Engineer: The target is the BRCT domain of human SMC5-SMC6 complex localization factor protein 1.

Target sequence: GAPGAFHRWKVVLLVRTDKRSDSLIRVLEAGKANVILPKSSPSGITHVIASNARIKAEKEKDNFKAPFYPIQYLGDFL

Starting minibinder: SFEDDEDIDTLFFIAKAFKKDPDKYPPKILSALKKSVIDYLKELEGVLSEKAINAMRNALKNGDYKKVEKLARAIAAAIRARQ

Analyst: All structures and outcomes here are computed predictions, and none has been confirmed by experiment.

Engineer: What does F2D do, at the start of the binder's first helix?

Analyst: It is predicted to be neutral. The phenylalanine rests against target A53, whereas aspartate forms a salt bridge with target R16. Nearby, binder E3 and E6 gain salt bridges while D5 loses hydrogen bonds, so the changes may cancel. The starting design remains the baseline.

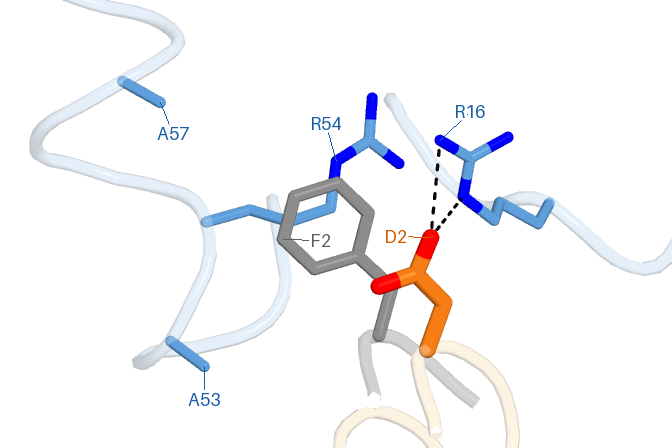
F2D beside target R16, A53, R54 and A57, with the old side chain gray, the new one orange and target residues blue. In every panel, a dashed line is a polar contact in that particular model; the text goes by what most predictions agree on, which may be fewer bonds.

Engineer: And E43F, in the second helix?

Analyst: That swap is also predicted to be neutral and is not kept. Glutamate and phenylalanine both lie against target K19 and R20, so the ring finds no new partner.

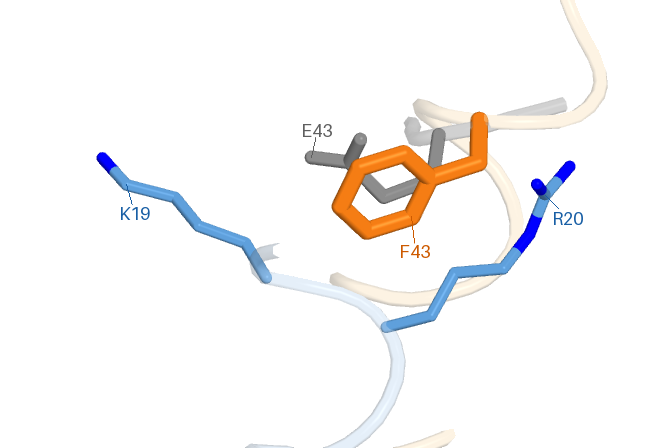
E43F with target K19 and R20.

Engineer: What about S36L, in the same helix?

Analyst: It is predicted to be beneficial and becomes the baseline. Serine hydrogen-bonds to target S23 and R26. Leucine gives up those bonds but stays against S23 and reaches target L24 and V27. Covering that hydrophobic patch on the target helix probably outweighs the lost polar contacts.

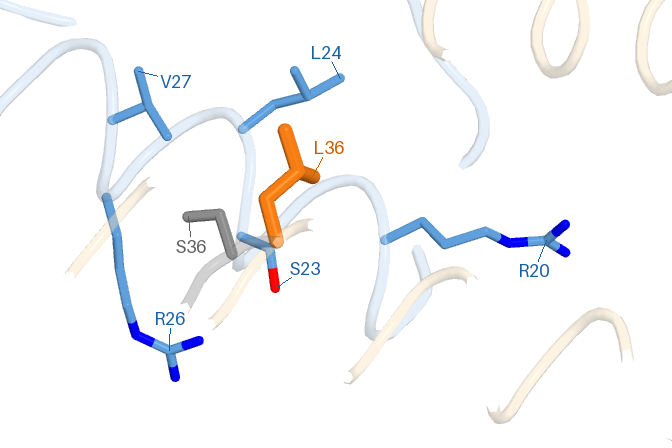
S36L among target R20, S23, L24, R26 and V27.

Engineer: How does Y40F fare, one turn further along?

Analyst: This variant is predicted to be beneficial, so F40 joins L36 in the baseline. Removing the hydroxyl costs a hydrogen bond to target R16, while the ring stays against target R20. Binder T10 gains a hydrogen bond to R20, and binder E43 gains one to target T17. The benefit may come from these neighbors settling into better positions.

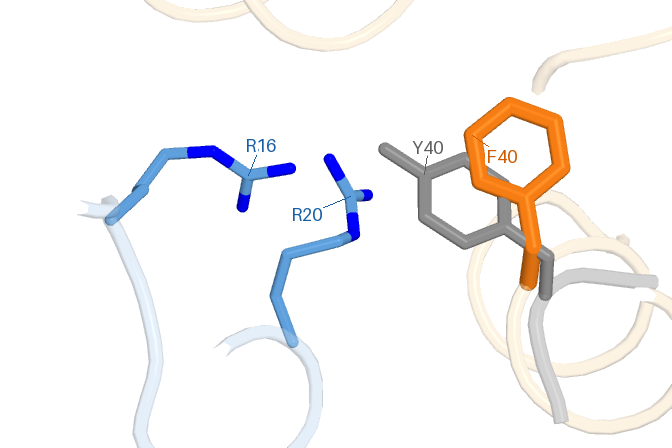
Y40F with target R16 and R20.

Engineer: What happens with L33M, also in the second helix?

Analyst: The prediction is neutral, and leucine stays. Both side chains touch target V27 and L78, which suggests that either supplies the nonpolar surface this spot needs.

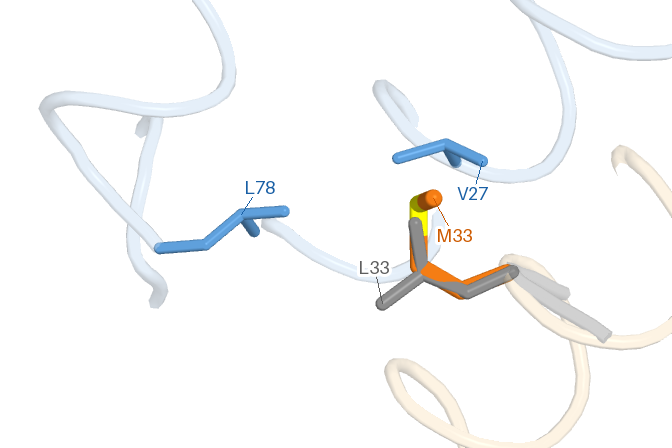
L33M with target V27 and L78.

Engineer: Suppose the first helix takes E3D and F12K together?

Analyst: The pair is predicted to be neutral, leaving the baseline unchanged. Aspartate keeps glutamate's contact with target R16 and adds a salt bridge and a backbone hydrogen bond. Lysine lies along target Q72, as phenylalanine does. Binder K20, however, loses hydrogen bonds to the backbone of target D76 and L78, possibly offsetting any gain.

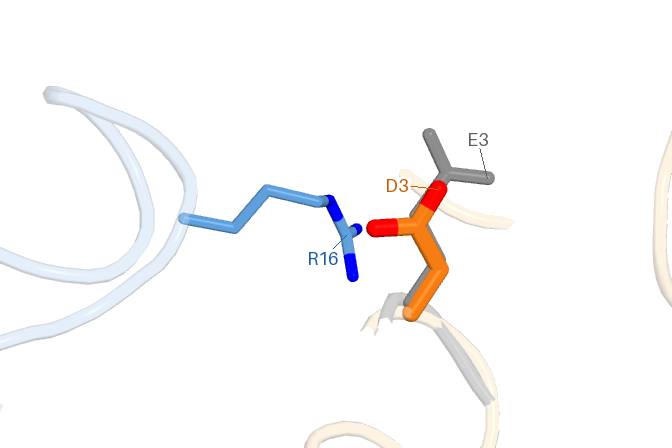
E3D with target R16.

Engineer: And F12E alone?

Analyst: It too is predicted to be neutral and is set aside. Glutamate keeps the ring's contact with target Q72 and adds a hydrogen bond to it. Elsewhere, binder F2 gains contact with target R54 and A57, but binder D5 loses its hydrogen bonds to target S51, N52 and A53.

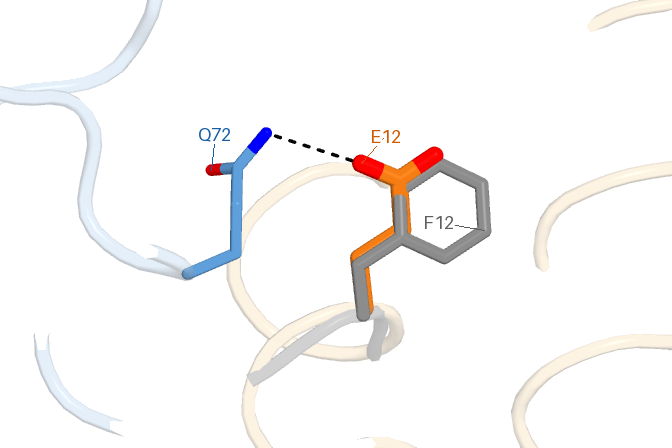
F12E with target Q72.

Engineer: What about A17V in the first helix with K42D in the second?

Analyst: Together they are predicted to be slightly beneficial, and both enter the baseline. Alanine only grazes target L78, while the larger valine sits against it. Lysine at binder position 42 has no stable target contact, and aspartate just brushes target K19. Better hydrophobic packing or a more suitable charge could explain the gain, but neither swap appears alone, so neither can take the credit.

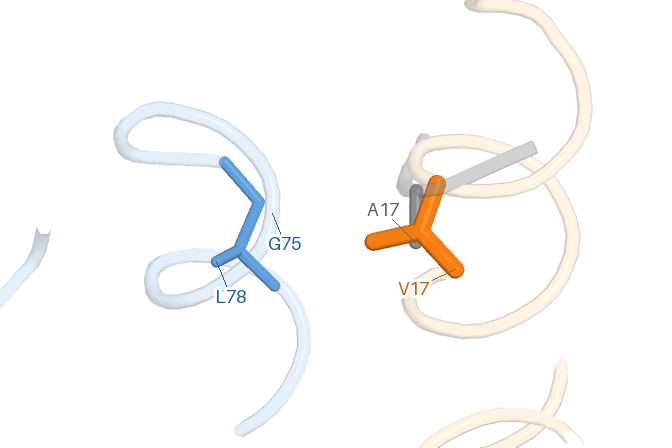
A17V with target G75 and L78.

Engineer: How do D5L and F13I do together, both in the first helix?

Analyst: They are predicted to be strongly deleterious, and the baseline stands. Aspartate hydrogen-bonds to target S51 and the backbone of N52 and A53. Leucine's side chain cannot make those bonds and has no lasting target contact. Phenylalanine spans target I71, Q72, L74, G75 and L78, whereas the shorter isoleucine reaches only I71 and Q72. Losing the polar anchor, the broad aromatic contact or both could account for the drop.

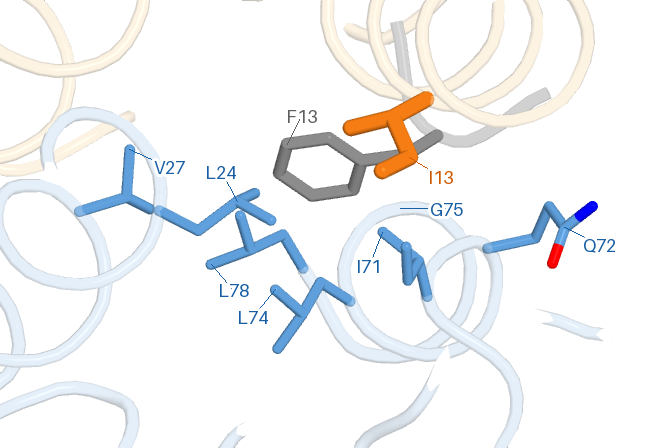
F13I among target L24, V27, I71, Q72, L74, G75 and L78.

Engineer: What does D5E do?

Analyst: Its predicted effect is neutral, so aspartate stays. The longer glutamate still touches target A53 but loses the hydrogen bonds to target S51, N52 and A53. Those bonds therefore look dispensable, at least while an acid remains here. That casts suspicion on F13I in the previous variant, though it does not clear D5L.

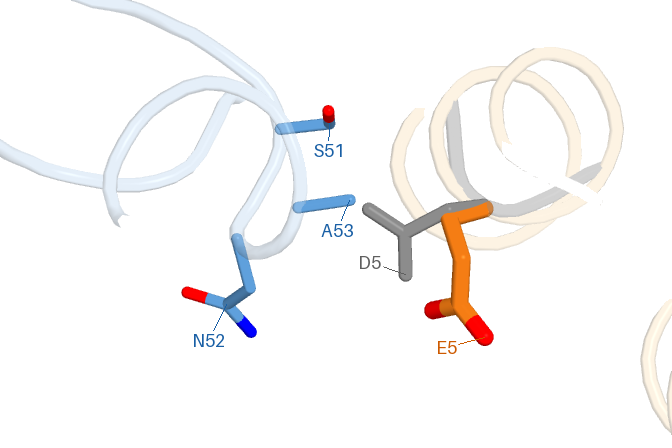
D5E with target S51, N52 and A53.

Engineer: And Y25L, in the loop between the first two helices?

Analyst: The swap is predicted to be neutral and is not carried forward. Leucine meets target L78 just as tyrosine does, so this contact seems to need neither the ring nor its hydroxyl.

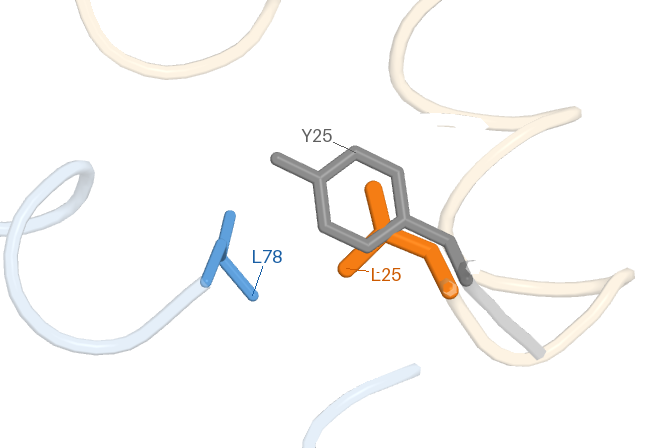
Y25L with target L78.

Engineer: Back in the first helix, what about F12T?

Analyst: Threonine is predicted to be neutral, and the baseline keeps phenylalanine. Both touch target Q72, as lysine and glutamate do in the earlier variants. That contact apparently tolerates very different sizes and charges.

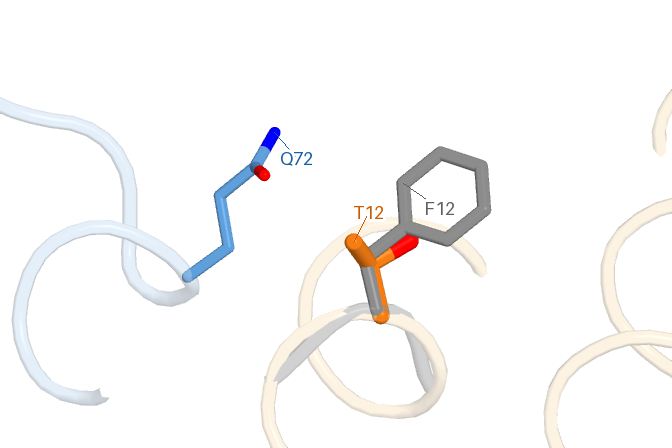
F12T with target Q72.

Engineer: How does E3D fare without F12K?

Analyst: On its own it is predicted to be neutral, so glutamate remains. Either acid touches target R16, and aspartate again adds a salt bridge. Such a pairing may be worth little when water competes for both charges.

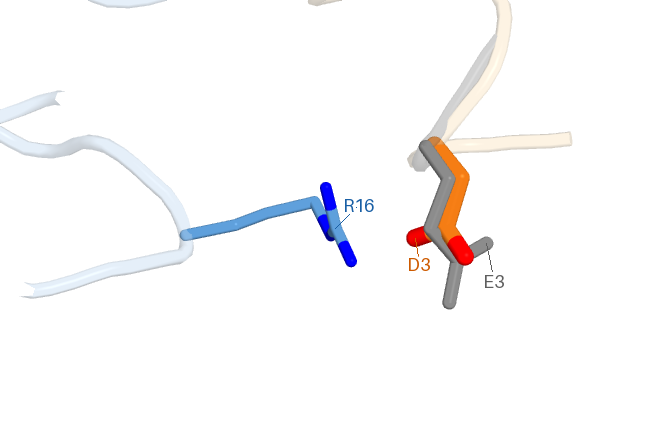
E3D beside target R16.

Engineer: And E43D, in the second helix?

Analyst: This variant is predicted to be neutral and is not adopted. In the baseline, glutamate hydrogen-bonds to target T17, touches K19 and forms a salt bridge with R20. The shorter aspartate keeps only the salt bridge. With phenylalanine also neutral on an earlier baseline, the position appears permissive.

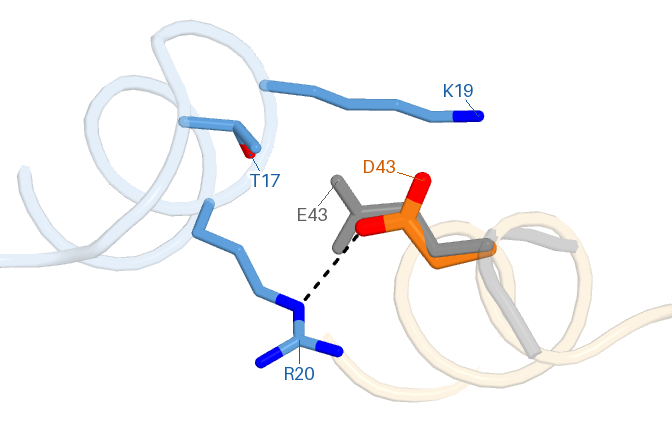
E43D with target T17, K19 and R20.

Engineer: Which design comes out best overall?

Analyst: The one carrying A17V, S36L, Y40F and K42D. It is predicted to be far better than the start, and its interface is modelled with confidence.

Final sequence: SFEDDEDIDTLFFIAKVFKKDPDKYPPKILSALKKLVIDFLDELEGVLSEKAINAMRNALKNGDYKKVEKLARAIAAAIRARQ

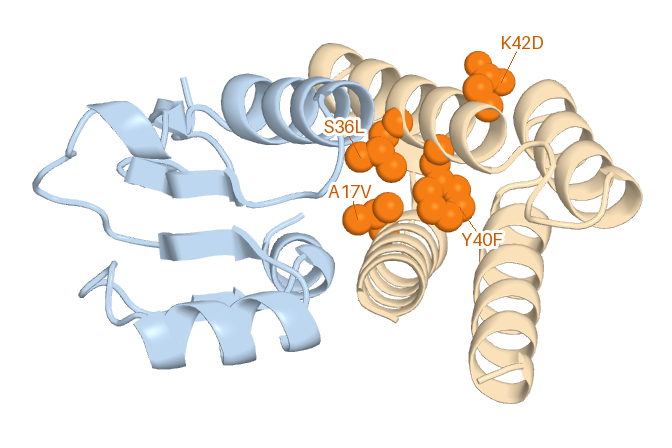
The whole final complex, with the target pale blue, the binder pale orange and side chains that differ from the start as orange spheres.

Engineer: So what does this target want from a binder?

Analyst: The predictions favor a hydrophobic center supplied by two helices. On the binder's second helix, that means leucine over serine at 36, facing target S23 and L24, and phenylalanine over tyrosine at 40, against target R20. Leucine or methionine at 33 covers target V27 and L78. On the first helix, the favored design keeps F13 spread across the target surface from I71 to L78. Binder V17 also meets L78, though its slight benefit is seen only together with D42.

Around that center, the modelled charges are largely complementary. Binder E6, D7 and E43 pair with target R20, binder D39 with target R26, and binder K16 with target D76. Of these binder positions only 43 is varied, so the importance of the others is an inference.

The main thing to avoid is shrinking binder F13 to isoleucine while making position 5 hydrophobic. The swaps at binder positions 2, 3, 12, 25 and 43 make little predicted difference, even when they add a salt bridge or hydrogen bond. Overall, the predictions favor well-fitted nonpolar side chains at the center over extra polar bonds at the edges.